Client: The target is a Tfx family DNA-binding protein from Methanoregula: MLKKNSILTNRQKEVLRYRRDGLAQWQVAQILNVSESAISVVERAAKKNIRLAKKTLDAFYTMDARFFCTIKEGANLFEAIVMIADEANKAGFTITADPVELVRQLRTENPECINDQAVRGYIKVFIRDNGQVYFECFYE

The starting binder is a nanobody, numbered sequentially along its chain: QVQLVESGGGLVQAGGSLRLSCAASGFKGRKYNMYWYRQAPGKEREWVAAILKDDDYQEYADSVKGRFTISRDNAKNTVYLQMNSLKPEDTAVYYCYVHQGTNYWGQGTQVTVSA

Here is the predicted structure of the unmutated complex.
């Protein structure tokens, strides 16, 4: 086994490569001679590892961010984010992203805390001095 | 530079309809996301609807979903809010809003829905 220099396993990288090439999970399963459910599990684990790595870097680079508020369970995602942007502006922050871009950021980086259009668990919102927003997701 | 002007407000009976307009200038052909907010007397401002710059994708607050429709005419640089099945609870000043490096708000248009 080669030296590990990432949190992605060799199987995870292999699955992600096929998926990037456009193959469906069942096609990858055929190529790798495993069940489709095995591919689904590997892919979910790979995507989770990618998100965790990104969140780790974001946390390191945003250590000067200040806690702003918490989005509670059940809140409508779009309404909550749009209202948070408005409240941050009233408080003197200059948010660098459009509210819809913040919604996209949250959905992309923290899918575990999103159930359709609503927040699952709770989300802490941090704002950096430069106006960038960081979300910390807590779910069951 | 960027200016937003709302129009189309007025007095209407419950169950009626109104169409609000937000005319935008100063974007020089740039696309923008546009948001409608409203503020009833004595209440905090609340978001109503959004239309996104790409594909004109739309989002609505739960309280207006199915009754309000947001749309855009790019040739006129105008965004519309079609409000149907109006209720007294919809009485508010309606504002359009754009974030383009900073916050731009219109002056608002009054909507009053009588019982």
């Amino acid at each position: 086994m080669l030296k590990k220099n990432s949190i992605l396993t060799n199987r995870q990288k292999e699955v992600l490569r096929y998926r990037r090439d456009g193959l469906a999970q069942w096609q990858v399963a055929q190529i790798l001679n495993v069940s489709e459910s095995a591919i689904s599990v590997v892919e979910r684990a790979a995507k989770k590892n990618i998100r965790l790595a990104k969140k780790t870097l974001d946390a390191f680079y945003t250590m000067d961010a200040r806690f702003f508020c918490t989005i509670k369970e059940g809140a409508n995602l779009f309404e909550a984010i749009v209202m948070i942007a408005d409240e941050a502006n009233k408080a003197g922050f200059t948010i660098t992203a459009d509210p819809v871009e913040l919604v996209r950021q949250l959905r992309t980086e923290n899918p575990e805390c999103i159930n359709d259009q609503a927040v699952r668990g709770y989300i802490k919102v941090f704002i950096r001095d430069n106006g960038q927003v960081y979300f910390e997701c807590f779910y069951e | 530079q960027v200016q937003l002007v709302e129009s189309g407000g007025g007095l209407v009976q419950a169950g009626g309809s109104l169409r609000l307009s937000c005319a935008a200038s100063g974007f020089k052909g740039r696309k923008y996301n546009m948001y409608w907010y409203r503020q009833a007397p004595g209440k905090e401002r609340e978001w109503v609807a959004a239309i996104l710059k790409d594909d004109d994708y739309q989002e609505y607050a739960d309280s207006v979903k199915g009754r309000f429709t947001i749309s855009r005419d790019n040739a006129k640089n105008t965004v519309y809010l079609q409000m149907n099945s109006l209720k007294p609870e919809d009485t508010a000043v309606y504002y359009c809003y754009v974030h383009q490096g900073t916050n731009y708000w219109g002056q608002g248009t009054q909507v009053t829905v009588s019982a």

Where does it sit?

Consultant: On a nonpolar patch formed by target Phe78, Val82, Pro99 and Val100, bordered by acidic Glu79, Asp86 and Asp98. All structures and outcomes here are computed, and none has been measured.

Client: L52I changes binder Leu52 in CDR2, which rests against target Val100. Is predicted binding better or worse?

Consultant: Neither; it looks about equal, so the starting design remains the parent. Ile52 keeps Val100 and adds target Phe78, with no evident benefit.

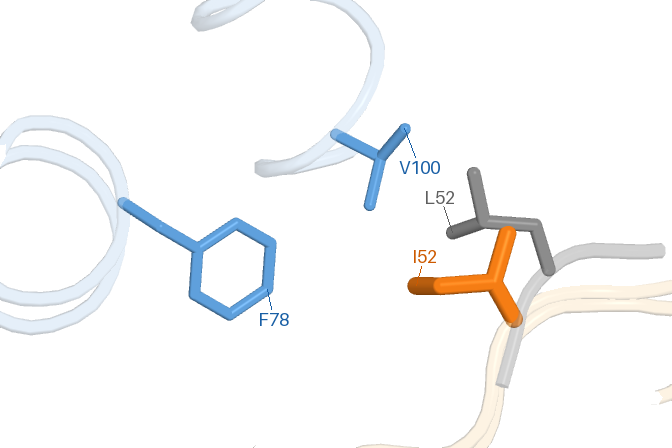
L52I is shown with the old side chain gray, the new one orange, and target Phe78 and Val100 blue. These views use one predicted model apiece and draw its polar contacts as dashes; the discussion ignores those that don't recur across predictions.

Client: Y57E replaces binder Tyr57, a CDR2 residue with no lasting target contact. Keep or toss?

Consultant: Keep; predicted binding improves, and this becomes the parent. Glu57 has no lasting contact either, but the binder shifts. Its Tyr37 now hydrogen-bonds to the backbone of target Phe78, and its Trp47 backbone to target Glu79, while some packing by binder Trp47 and Ala50 is lost. The benefit is probably indirect.

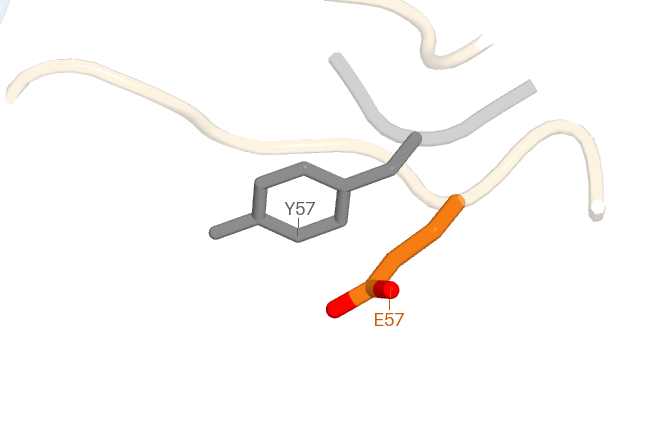
Y57E is shown with no target residue near enough to draw.

Client: Binder Thr102 in CDR3 grazes target Asn89. What's the binding outcome of T102R?

Consultant: No meaningful shift is predicted, so Thr102 stays. Arg102 finds no steady partner, despite the site's acidic residues.

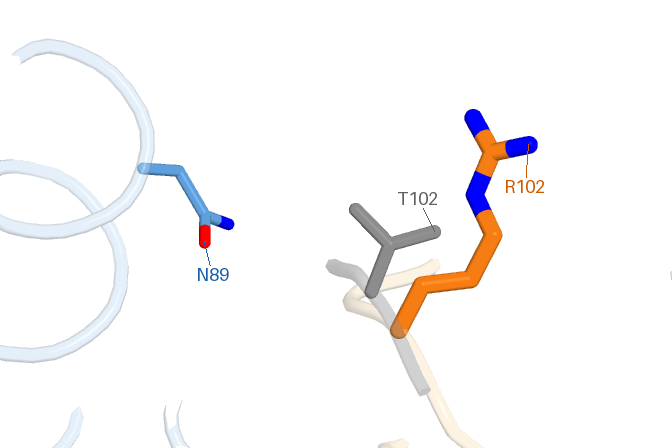
T102R is shown beside target Asn89.

Client: Binder Tyr35 in CDR1 lies against target Phe78 and Pro99, and hydrogen-bonds to Asp98 and the Val100 backbone. Does Y35F weaken or strengthen the association?

Consultant: It weakens it greatly in the prediction, so Tyr35 stays. The variant cannot be placed reliably on the target. Phenylalanine lacks only the hydroxyl, which suggests those hydrogen bonds anchor the interface.

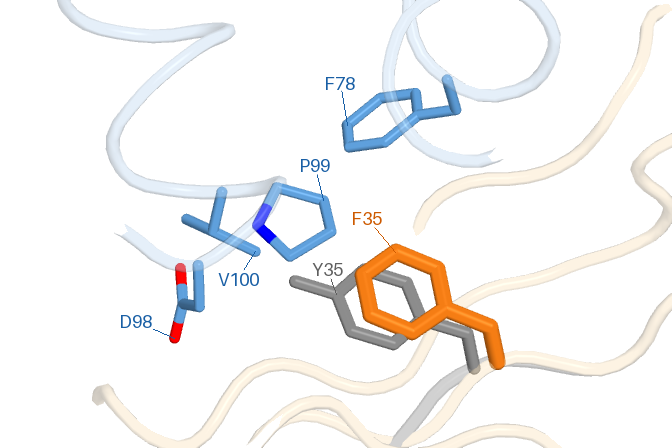
Y35F is shown with target Phe78, Asp98, Pro99 and Val100.

Client: Binder Asp56 in CDR2 makes no persistent contact. Tell me whether D56S binds better or worse than the parent.

Consultant: Neither; modelled binding is about level, and the parent stands. Ser56 also lacks a partner. A salt bridge appears between binder Glu57 and target Arg104, without a clear gain.

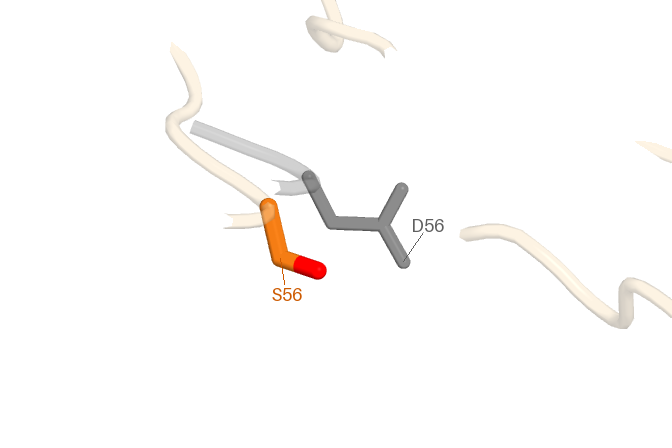
D56S is shown with no target residue within drawing range.

Client: Binder Gly101 in CDR3 brushes target Thr94 and Ile95. G101T: keep or toss?

Consultant: Toss; predicted binding worsens. No dependable binding arrangement emerges, so contacts cannot explain it. The loop may need glycine's small size or backbone freedom.

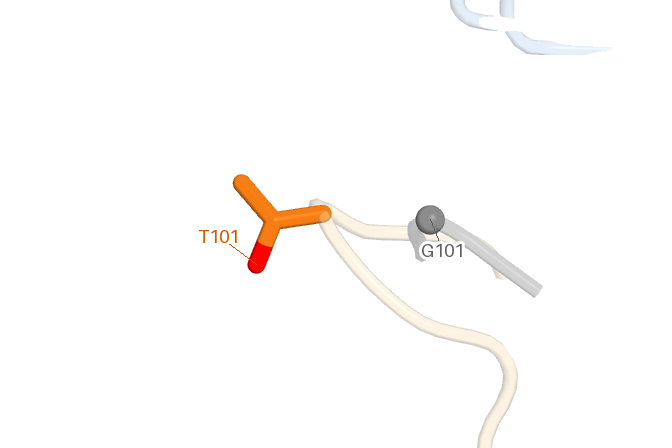
G101T is shown with no target residue close enough to include.

Client: What comes of Y35I, which replaces the binder tyrosine that touches target Phe78 and Pro99 and bonds to Asp98 and the Val100 backbone?

Consultant: A reduction in predicted binding, so it is dropped. The variant's position on the target is uncertain. As with phenylalanine, a purely nonpolar side chain apparently cannot stand in for the hydroxyl-bearing ring.

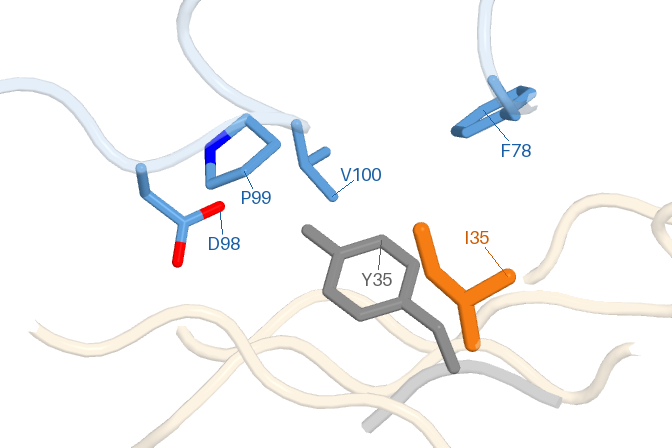
Y35I is shown with target Phe78, Asp98, Pro99 and Val100.

Client: Does T102Q, at the binder threonine that skims target Asn89, weaken or strengthen the association?

Consultant: It is predicted to do neither, leaving the parent unchanged. Gln102 only skims Asn89 too, so the extra reach seems to add nothing.

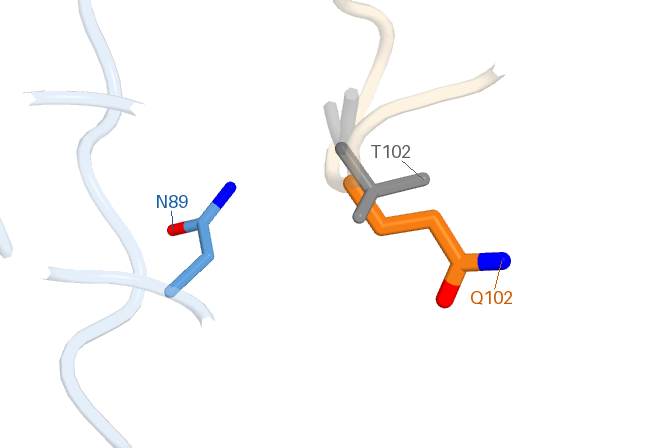
T102Q is shown beside target Asn89.

Client: Binder Tyr32 in CDR1 has no stable hold on the target. Does Y32S leave binding better or worse?

Consultant: About equal in the model, so Tyr32 stays. Ser32 makes no stable contact either, and the ring appears dispensable for the interface.

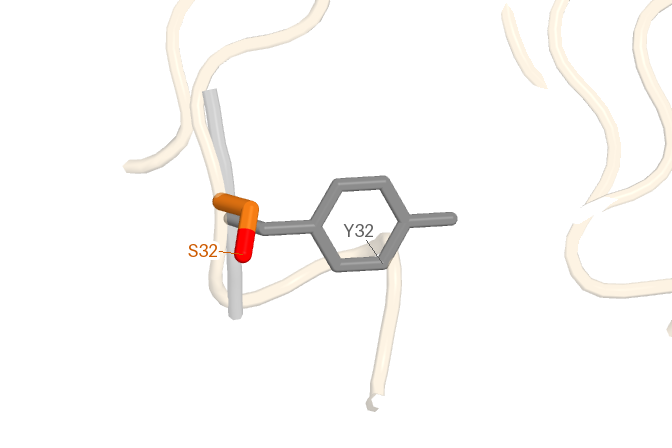
Y32S is shown with no target residue near enough to appear.

Client: L52T changes binder Leu52, which leans on target Val100. Keep or toss?

Consultant: Keep; predicted binding improves greatly, making Y57E+L52T the parent. Thr52 still touches Val100, and binder Tyr35 now packs against that residue too. A smaller, more polar neighbor may let Tyr35 settle closer. Branching near the backbone is unlikely to suffice, since isoleucine shares it and brings no gain.

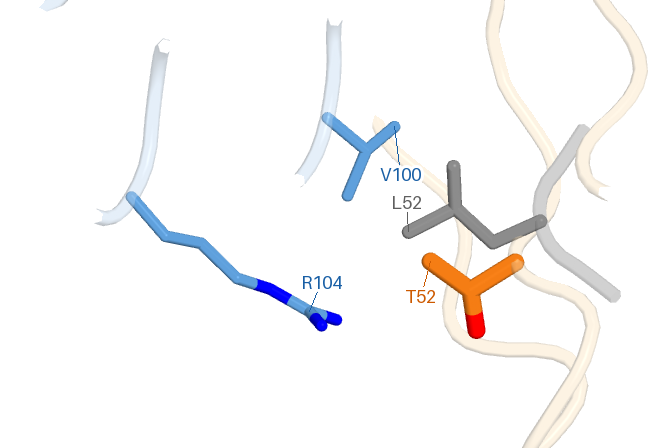
L52T is shown with target Val100 and Arg104.

Client: Binder Asn103 in CDR3 hydrogen-bonds to the backbone of target Val82. What's the outcome of N103E?

Consultant: A large reduction in computed binding, so Asn103 stays. Glu103 merely brushes target Asn89, and the binder shifts. It gains some contacts, but its Tyr37 and Trp47 lose their hydrogen bonds to target Phe78 and Glu79. Glutamate cannot donate a hydrogen bond to a backbone carbonyl as asparagine can, and its charge may suit this acidic site poorly.

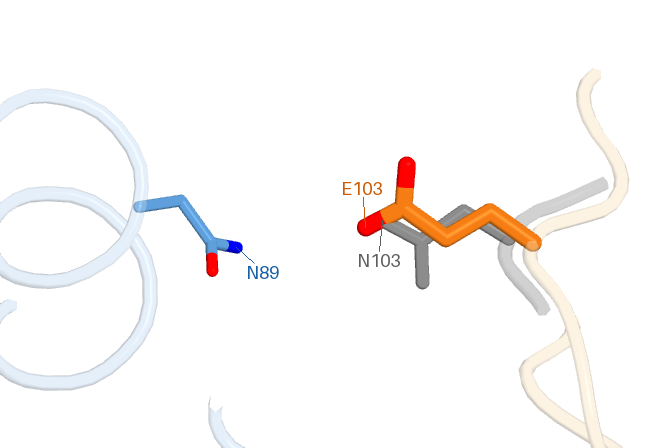
N103E is shown near target Asn89, with the old binder laid onto the new pose.

Client: Binder Ala50 in CDR2 lightly touches target Phe78 and Val100. Does A50K weaken or strengthen the association?

Consultant: It sharply weakens the predicted association and is discarded. No trustworthy placement results. A long, charged lysine probably fits badly in this nonpolar space.

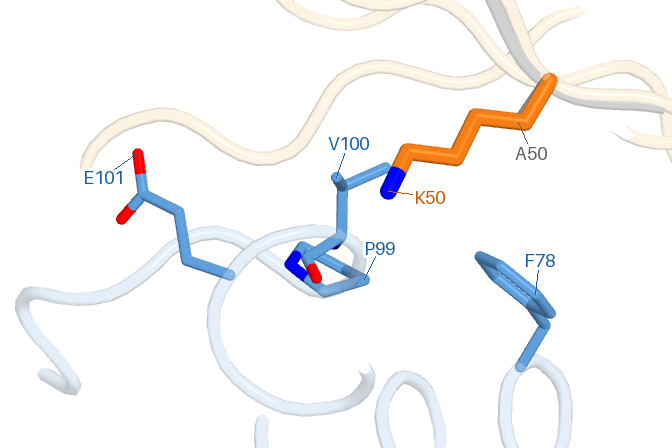
A50K is laid onto the parent's pose, with target Phe78, Pro99, Val100 and Glu101.

Client: Binder Tyr35 now nestles against target Phe78, Asp98, Pro99 and Val100, with its hydrogen bonds intact. Is Y35W better or worse than the parent?

Consultant: Far worse for predicted binding, so the parent stands. Trp35 contacts target Phe78, Val82, Pro99 and Val100 but loses the hydrogen bonds. Binder His99 also loses its bond to the target Ile95 backbone. Together with phenylalanine and isoleucine, this suggests that nonpolar packing cannot replace a well-placed hydroxyl.

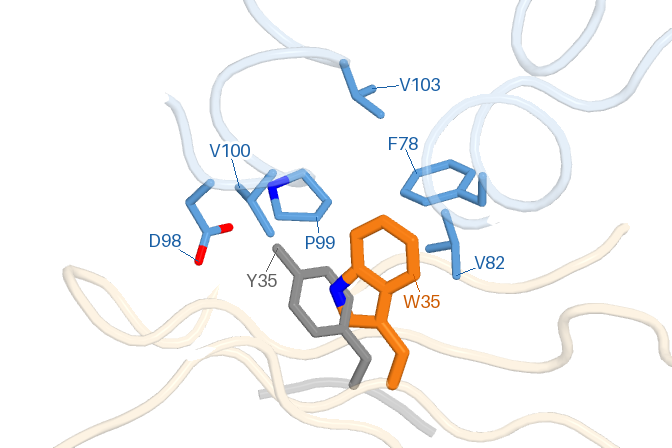
Y35W is shown with target Phe78, Val82, Asp98, Pro99, Val100 and Val103.

Client: Binder His99 in CDR3 makes that bond to Ile95 and touches target Pro99. H99Y: keep or toss?

Consultant: Keep; modelled binding improves, and the mutation joins the parent. Tyr99 preserves those interactions and adds packing against target Ala85 and Ile95. The larger ring likely fills more space without sacrificing the backbone bond.

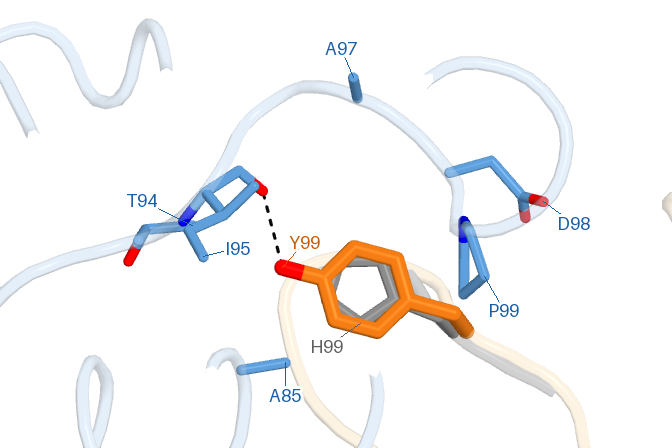
H99Y is shown with target Ala85, Thr94, Ile95, Ala97, Asp98 and Pro99.

Client: In this parent, binder Thr102 hydrogen-bonds to target Asn89. What does T102R do here?

Consultant: It brings no meaningful shift in predicted binding and is not carried forward. Arg102 only grazes Asn89, so that hydrogen bond seems to matter little.

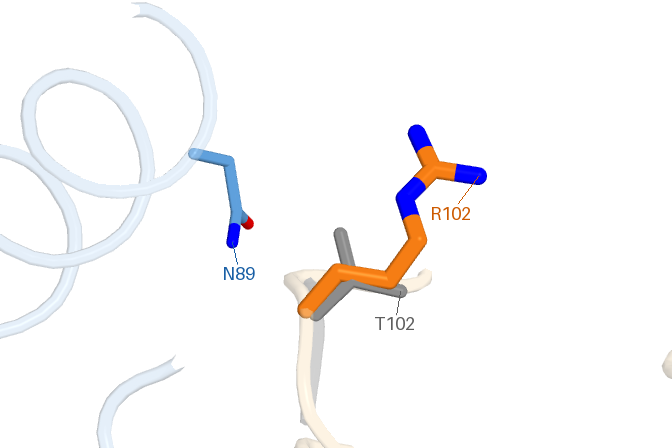
T102R is shown next to target Asn89.

Client: Which design comes out best overall?

Consultant: L52T+Y57E+H99Y, which has a confidently modelled interface and is predicted to bind far better than the start: QVQLVESGGGLVQAGGSLRLSCAASGFKGRKYNMYWYRQAPGKEREWVAAITKDDDEQEYADSVKGRFTISRDNAKNTVYLQMNSLKPEDTAVYYCYVYQGTNYWGQGTQVTVSA

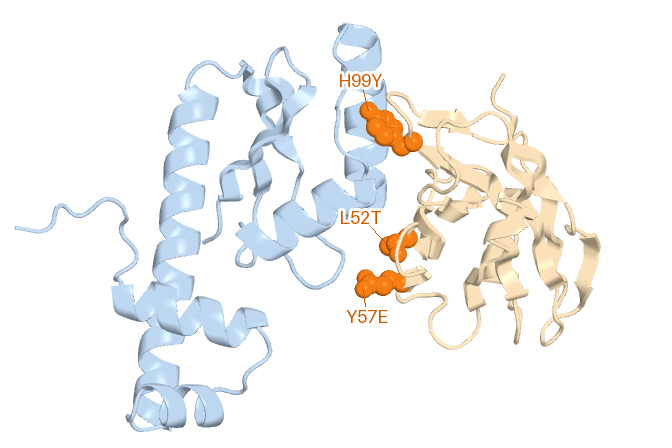
The final complex shows the target in pale blue and the binder in pale orange, with the side chains changed by L52T+Y57E+H99Y as orange spheres.

Client: What does this target want from a binder?

Consultant: The predictions favor aromatic packing combined with specific hydrogen bonds, often to the target's backbone. Binder position 35 wants tyrosine, reaching target Asp98 and Val100. Binder Tyr99 suits target Ala85, Ile95 and Pro99, while Asn103 offers a neutral donor to the target Val82 backbone. Binder Tyr37, Trp47, Tyr97 and Trp105 cover the patch around target Phe78 and Val82, though no variant tests them.

Around that core, the predictions favor small binder residues, namely Ala50, Thr52 and Gly101, along with Glu57, whose benefit seems indirect. Binder positions 32, 56 and 102 tolerate the mutations tried without gaining. They disfavor losing the hydroxyl at 35, lysine at 50, threonine at 101 and glutamate at 103.